Client: The target is bis(5'-nucleosyl)-tetraphosphatase [asymmetrical]: MRRERSAGAVVFNPKIKKYLLLHYPTGHWDFPKGHVEKGEKDVEAAKREIFEETGLEIEILFGFNEIIKYHFKEHGMLIEKKVVYFLGITEKEEVRLSYEHDGYAWLSYEDALNRITYDLSKKVLMKAHLFLQNLGYSS

The starting nanobody is: EVQLVESGGGLVQAGGSLRLFCAASGFTIGDYDVAWLRQAPGKRREWVALILTSGSAYYADSVKDRFTISRDNAKNTVSLQMNSLKPEDTAIYFCARLVEGDVLLWGQGTQVTVSS

Folding the sequences together gives this model.
């Protein structure tokens, strides 16, 4: 079995009370994320990937991380893919997309929940939203 | 051997229709999400349509209401019906097998050429 690891973040802007989603080259909406590089910690990978993909510098909120895990086969080998999502905040709205993405949106909780393509990522958003409410960020 | 093979491409006049097929061998296509992407000369590969295992379908704005993605699990295929074709639709069309947005397998591609 081979293991692959990515890291990203739910990005929330408390000034406008919206979450950031990206449109990926394969046609789905999801959080910004990317591959964790050799010797890199997950939180470092998440910050680097968000900056590279969006131009945003985010502040990571301690105490939140969510892991999505799924399996598939490639050339007869079982692969376990793991994505660690942190929760980050920014007050900047200006997004400079990398060439790898063709769209982005700042969305309210309900609109983001409806826009996300995959159920596993919807669950991450739900937990991040609850976490923010418990920290005193308004809905 | 595990592979995807596209077919149905060709030359068609603007306003015409084509149906592309993505055929799976060595695996059950119904277990995977499937996307169509296309690449025009000198341009980057761009997404066209996505169909989930649930049957939910999504389209790029440029093809919405003209193209339809659908599954035929009995034939182990996914198809792309392309109506009202424009010269801008000229490209090599690829299908891809996905899990949670990750591309696991690409087809070889089929050429679509739309003449004015």
């Amino acid at each position: 079995m081979r293991r692959e690891r990515s890291a990203g973040a739910v990005v929330f802007n408390p000034k406008i009370k919206k979450y950031l989603l990206l449109h990926y080259p394969t046609g789905h909406w999801d959080f910004p994320k990317g591959h964790v590089e050799k010797g890199e910690k997950d939180v470092e990978a998440a910050k680097r990937e968000i900056f590279e993909e969006t131009g945003l510098e985010i502040e990571i909120l301690f105490g939140f991380n969510e892991i999505i895990k799924y399996h598939f086969k490639e050339h007869g080998m079982l692969i376990e893919k793991k994505v660690v999502y942190f929760l980050g905040i920014t007050e900047k709205e200006e997004v400079r997309l990398s060439y790898e993405h063709d769209g982005y949106a700042w969305l309210s909780y309900e609109d983001a929940l409806n826009r996300i393509t995959y159920d596993l990522s919807k669950k991450v958003l739900m937990k991040a939203h609850l976490f923010l409410q418990n920290l005193g960020y308004s809905s | 051997e595990v592979q995807l093979v596209e077919s149905g491409g060709g030359l068609v006049q603007a306003g015409g229709s084509l149906r592309l097929f993505c055929a799976a061998s060595g695996f059950t296509i119904g277990d995977y999400d499937v996307a169509w992407l296309r690449q025009a000369p000198g341009k980057r590969r761009e997404w066209v349509a996505l169909i989930l295992t649930s049957g939910s379908a999504y389209y790029a704005d440029s093809v919405k209401d003209r193209f339809t993605i659908s599954r035929d699990n009995a034939k182990n295929t996914v198809s792309l019906q392309m109506n009202s074709l424009k010269p801008e639709d000229t490209a090599i069309y690829f299908c891809a097998r996905l899990v949670e947005g990750d591309v696991l397998l690409w087809g070889q591609g089929t050429q679509v050429t739309v003449s004015s």

Consultant: All structures and binding outcomes here are computed predictions, not laboratory measurements.

Client: Numbering each chain sequentially, what does the nanobody mutation L52V do? L52, in CDR2, rests against the target's T117 and Y118.

Consultant: It is predicted to weaken binding. Valine only grazes those residues, probably because it is too short. The binder's D33 gains packing against Y118, but the starting design remains the baseline.

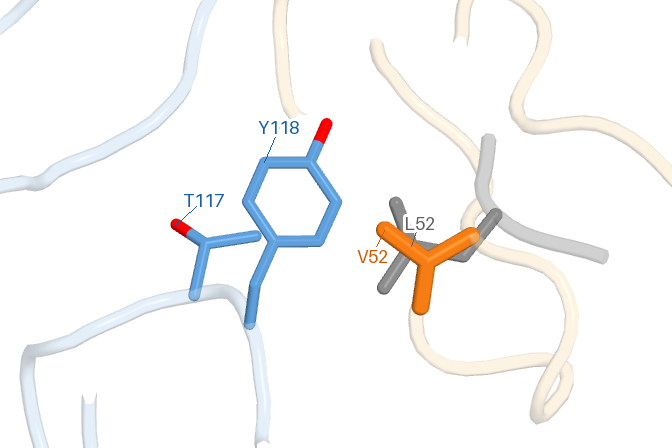
L52V near target T117 and Y118, with the old side chain gray, the new one orange and target residues blue. These views use one predicted model apiece and draw its polar contacts as dashes; the text counts only contacts that most of the models share.

Client: And L98V, in CDR3, where leucine lies against target T26?

Consultant: That is a better predicted binder and becomes the baseline. Valine keeps the T26 contact, and binder D33 packs against Y118. Since D33 also does so with L52V, the contacts don't readily explain the gain.

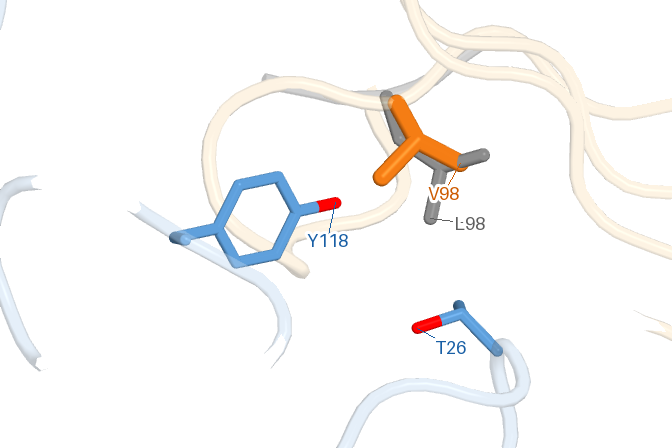
L98V with target T26 and Y118.

Client: What about R97D/V99K/E100L, all in CDR3? R97 hydrogen-bonds to the target's K73 backbone, V99 touches Y70, and E100 touches Y70 and Y118.

Consultant: The model makes this more likely to bind, so all three carry forward. D97 has no lasting contact, K99 reaches Y70 and F72, and L100 lies against both tyrosines. Binder A35 now meets T26, while binder G101 loses its backbone hydrogen bond to T26. Leucine plausibly suits the aromatic rings better than a charged glutamate, though this round cannot separate the mutations.

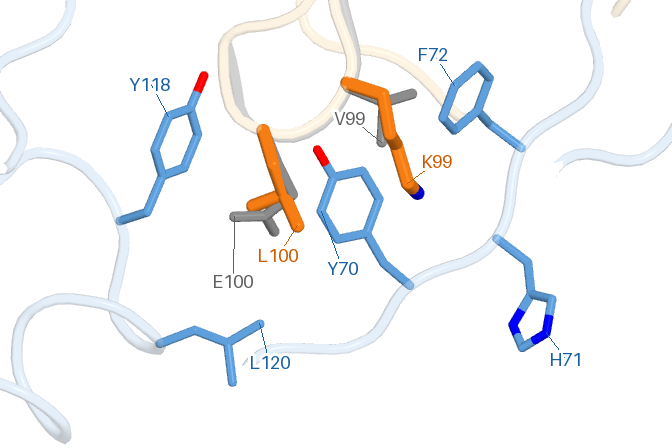
E100L and V99K near target Y70, F72 and Y118.

Client: Suppose we reverse one with D97R, given that D97 makes no stable contact with the target?

Consultant: Predicted binding is about the same, and the baseline keeps D97. Arginine restores the bond to the K73 backbone, while binder K99 loses touch with F72. Either these changes offset each other or neither matters much.

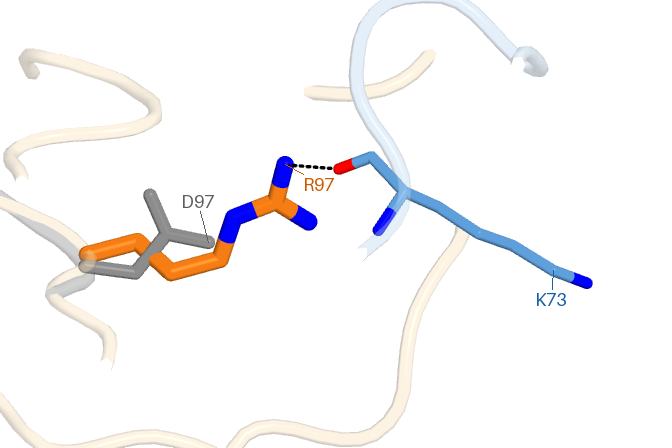
D97R beside target K73.

Client: How does L50S/G101Y/D102S fare? L50, in CDR2, contacts target G27 and H28. In CDR3, G101's backbone hydrogen-bonds to Y118, and D102 has a hydrogen bond to Y70 and a salt bridge with K81.

Consultant: It is far less likely to bind, by the model, and we drop it. There is no reliable pose to read contacts from. Less hydrophobic packing, a bulky ring in place of glycine and the lost negative charge could each contribute.

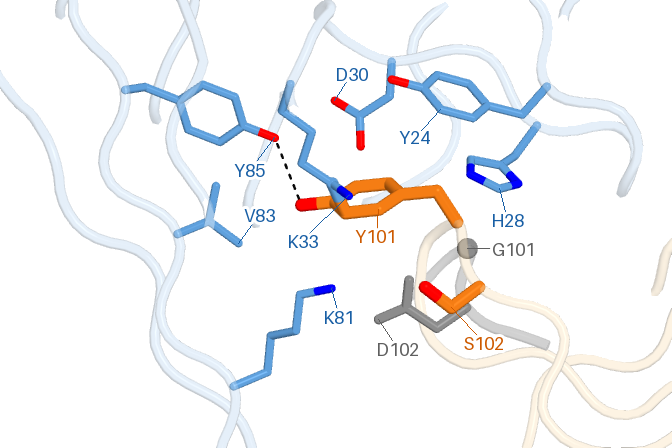
G101Y and D102S near target Y24, H28, K33 and K81.

Client: What happens with A35Q? This CDR1 alanine sits against target T26.

Consultant: The mutation is predicted to weaken binding greatly, so alanine stays. Glutamine still touches T26, and the contacts leave the drop unexplained. A longer polar side chain may fit poorly in a space suited to a methyl group.

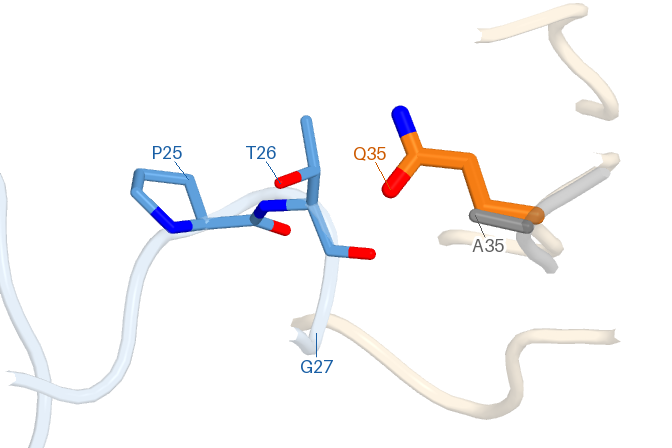
A35Q beside target P25, T26 and G27.

Client: And D102W alone, replacing the aspartate that bonds to target Y70 and K81?

Consultant: That is a much poorer predicted binder and is set aside. Tryptophan touches the target's E4, H35, F72 and K81, but makes neither the hydrogen bond nor the salt bridge. Broader packing apparently cannot replace a small acid paired with lysine, and the ring's bulk may add to the cost.

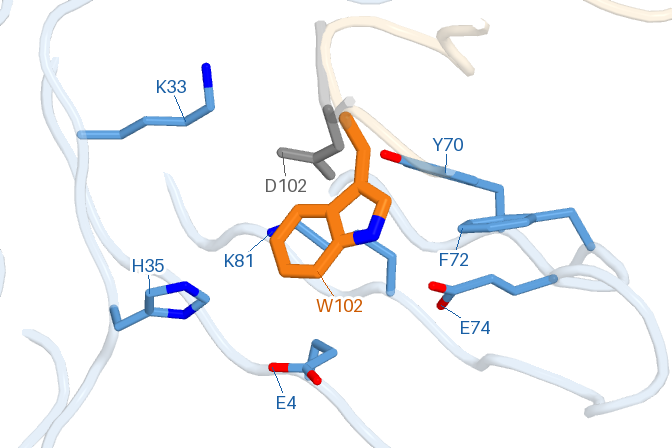
D102W among target E4, H35, Y70, F72 and K81.

Client: What does Y32I/L52Q/L104T do? Y32, in CDR1, just brushes target K73. L52 contacts T117 and Y118, and L104, in CDR3, leans on F72.

Consultant: By the model, binding is much less likely, and the baseline holds. The complex cannot be placed with confidence. Making two contacting leucines polar could cost hydrophobic packing, but losing the ring at 32 may matter too.

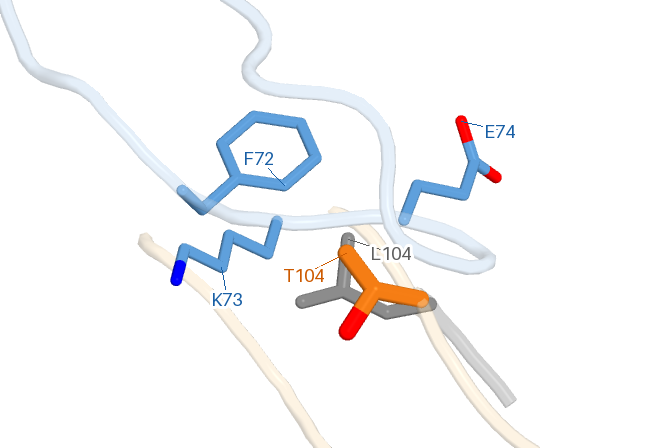
L104T near target F72, K73 and E74.

Client: What about K99V, where the binder's lysine lies along target Y70 and F72?

Consultant: It leaves predicted binding essentially unchanged, so K99 stays. Valine touches the same rings, while binder D33 loses its packing against Y118. The position seems to need a hydrocarbon surface more than a charge. With the reversals at 97 and 99 each neutral, E100L is the likeliest source of the earlier gain, though it is not tested alone.

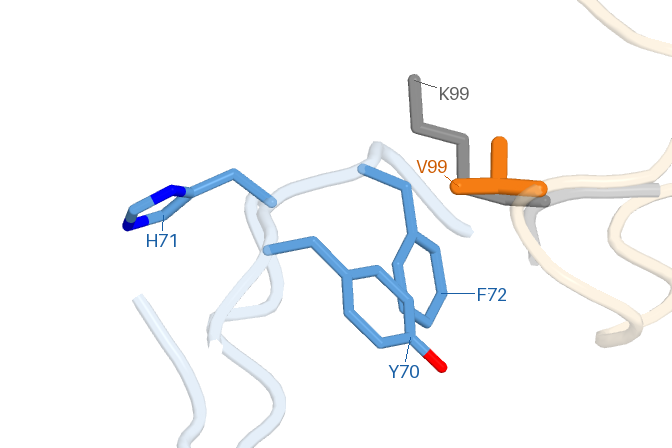
K99V beside target Y70, H71 and F72.

Client: How about Y32M/D33E/G101M? Y32 grazes target K73, the binder's D33 hydrogen-bonds to and packs against Y118, and G101 bonds to Y118 through its backbone.

Consultant: This is predicted to weaken binding sharply and is not kept. No dependable pose emerges. Longer side chains at 33 and 101 might disturb the bonds to Y118, but I can't single out any mutation.

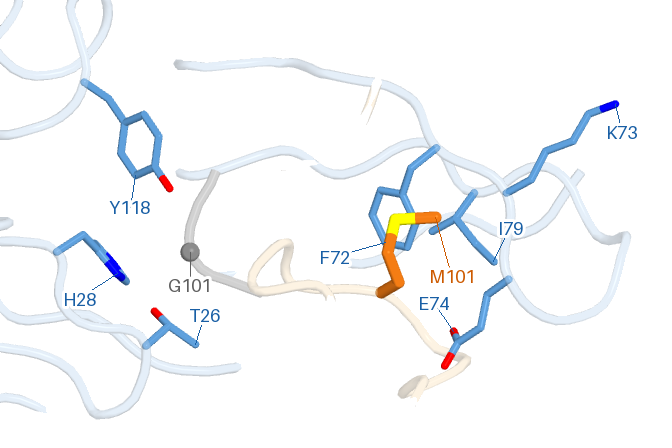
G101M laid onto the baseline's pose, near target T26, H28 and Y118.

Client: And Y32F/K99V/G101T? Again Y32 skims target K73, K99 lies on Y70 and F72, and G101 has its backbone bond to Y118.

Consultant: It is a better predicted binder, and the three mutations join the baseline. F32 packs against F72, and V99 touches Y70, F72 and K81. T101 keeps the backbone bond, contacts Y24, H28 and the target's K33, and hydrogen-bonds to that lysine.

Elsewhere on the binder, D31's backbone bonds to Y70, and D33 gains a hydrogen bond and packing with H28. D33 and L52 stop packing against Y118, and D102 loses its bond to Y70.

Threonine's methyl and hydroxyl seem well matched to a partly aromatic, partly polar patch, and phenylalanine offers F72 a nonpolar ring. K99V is neutral alone, which points toward the other two without separating them.

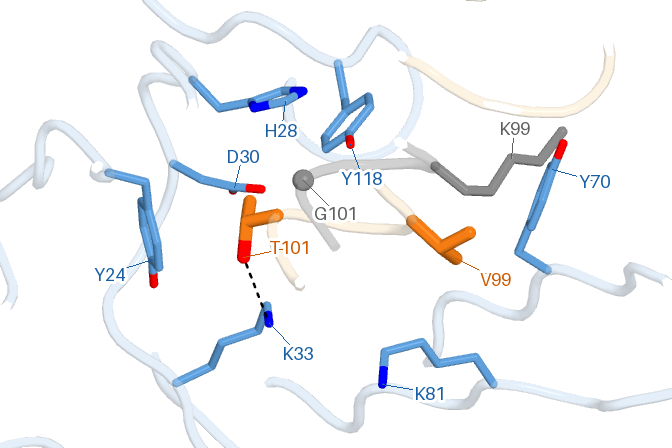
G101T and K99V among target Y24, H28, K33, Y70, K81 and Y118.

Client: What does V99A/T101S/D102A do? V99 and T101 have the contacts you just described, and D102 now forms salt bridges with the target's K33 and K81.

Consultant: The model finds it far less likely to bind, so the baseline stands. Its pose is too uncertain to interpret. Every side chain shrinks and the acid disappears, so lost packing and lost charge pairing are both plausible causes.

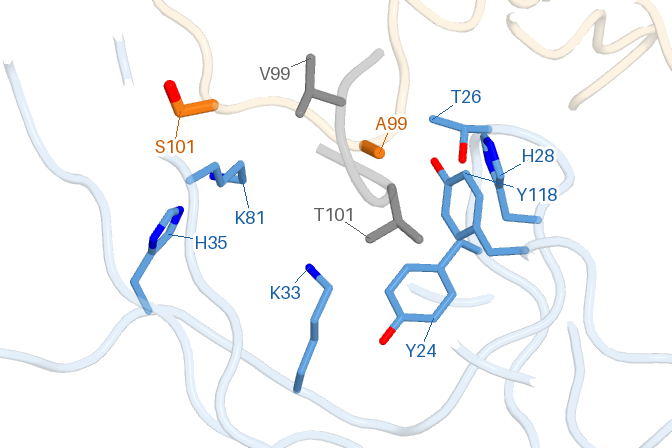
T101S and V99A laid onto the baseline's pose, near target Y24, H28, K33 and K81.

Client: What about V98A/L100E/L104M? V98 touches target T26 and H28, and L104 touches F72. L100 packs against I68, Y70, K81 and Y118, and its backbone bonds to target K33 and Y118.

Consultant: We get a far poorer predicted binder, which is discarded. The model settles on no trustworthy pose. Glutamate would bring charge into a largely hydrophobic pocket, although the other mutations could also loosen packing.

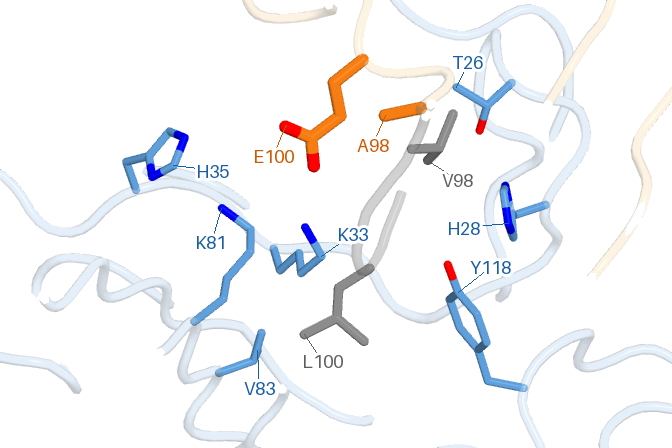
L100E and V98A laid onto the baseline's pose, near target T26, H28, K33, K81 and Y118.

Client: And L52Y/L100E/T101I? L52 now touches only target T117, L100 occupies that pocket, and T101 sits against Y24, H28 and K33, bonding to K33 and Y118.

Consultant: Together they are predicted to weaken binding severely, and none is kept. Again the pose is uncertain. Besides the charge at 100, isoleucine lacks a hydroxyl to offer target K33, and tyrosine adds bulk at 52. Any of these could be responsible.

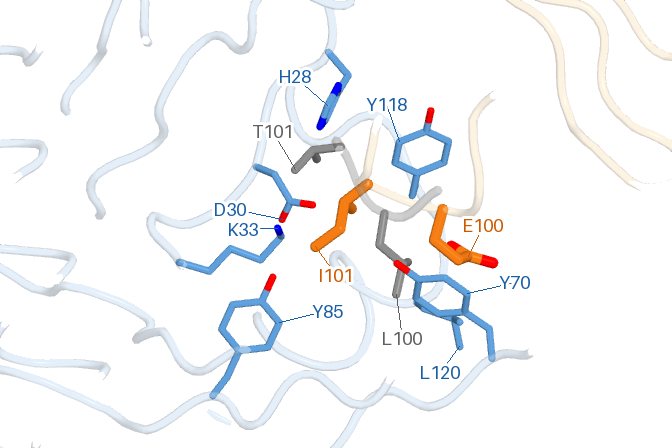
T101I and L100E near target H28, K33, Y70 and Y118.

Client: How does V98L/L100E/T101G fare? V98 contacts target T26 and H28, L100 sits among I68, Y70, K81 and Y118, and T101 engages Y24, H28, K33 and Y118.

Consultant: It is much less likely to bind, by the model, and the baseline is unchanged. L98 touches only T26, E100 only Y70 and Y118, and G101 retains just the backbone bond to Y118. Binder L52 regains Y118 and D102 its bond to Y70, but V2 loses target H75, D31 loses Y70 and F32 loses F72. Restoring these three starting residues seems to undo the close fit of CDR3 and, with it, the CDR1 contacts.

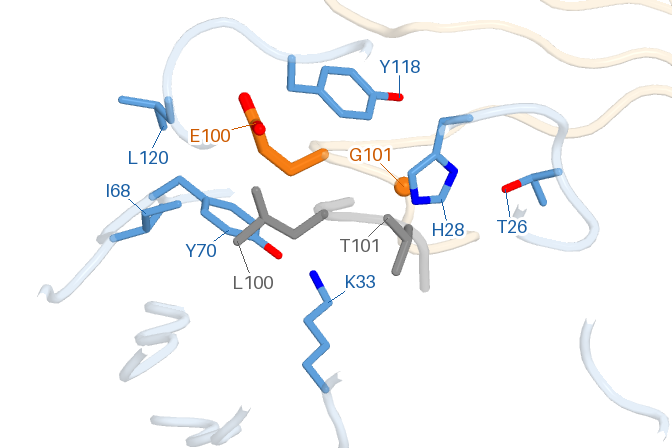
L100E and T101G near target H28, K33, I68, Y70 and Y118.

Client: Which design comes out best overall?

Consultant: The one carrying Y32F/R97D/L98V/E100L/G101T, with position 99 back at valine. It is a far better predicted binder than the start, with a confidently modelled interface.

Its sequence is: EVQLVESGGGLVQAGGSLRLFCAASGFTIGDFDVAWLRQAPGKRREWVALILTSGSAYYADSVKDRFTISRDNAKNTVSLQMNSLKPEDTAIYFCADVVLTDVLLWGQGTQVTVSS

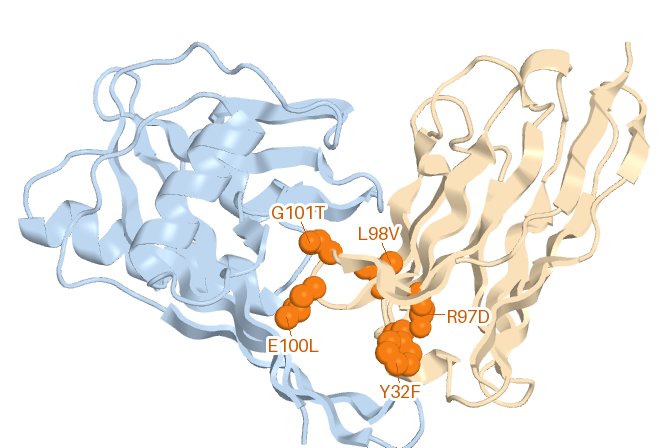
The final complex, target pale blue and binder pale orange, with side chains that differ from the start as orange spheres.

Client: So what does this target want from a binder?

Consultant: The predictions favor a CDR3 that combines hydrophobic packing with well-placed polar groups. That means valine at 98 against target T26 and H28, leucine at 100 among I68, Y70 and Y118, threonine at 101 bonding to target K33, and aspartate at 102 pairing with K33 and K81. The preferences at 100 and 101 rest on combined mutations. Position 99 accepts valine or lysine, and 97 aspartate or arginine.

Around that core, they favor alanine at binder position 35 and leucine at 52. In the best model, binder F32 and L104 cover target F72, and D33 bonds to H28 and Y118. The binder's W47 and L50 pack around target G27, Y58 meets T117, and R44 bonds to the target's Y99 backbone.

They argue against shortening L52 to valine, enlarging A35 to glutamine, replacing D102 with a bulky ring and, less directly, putting an acid at 100.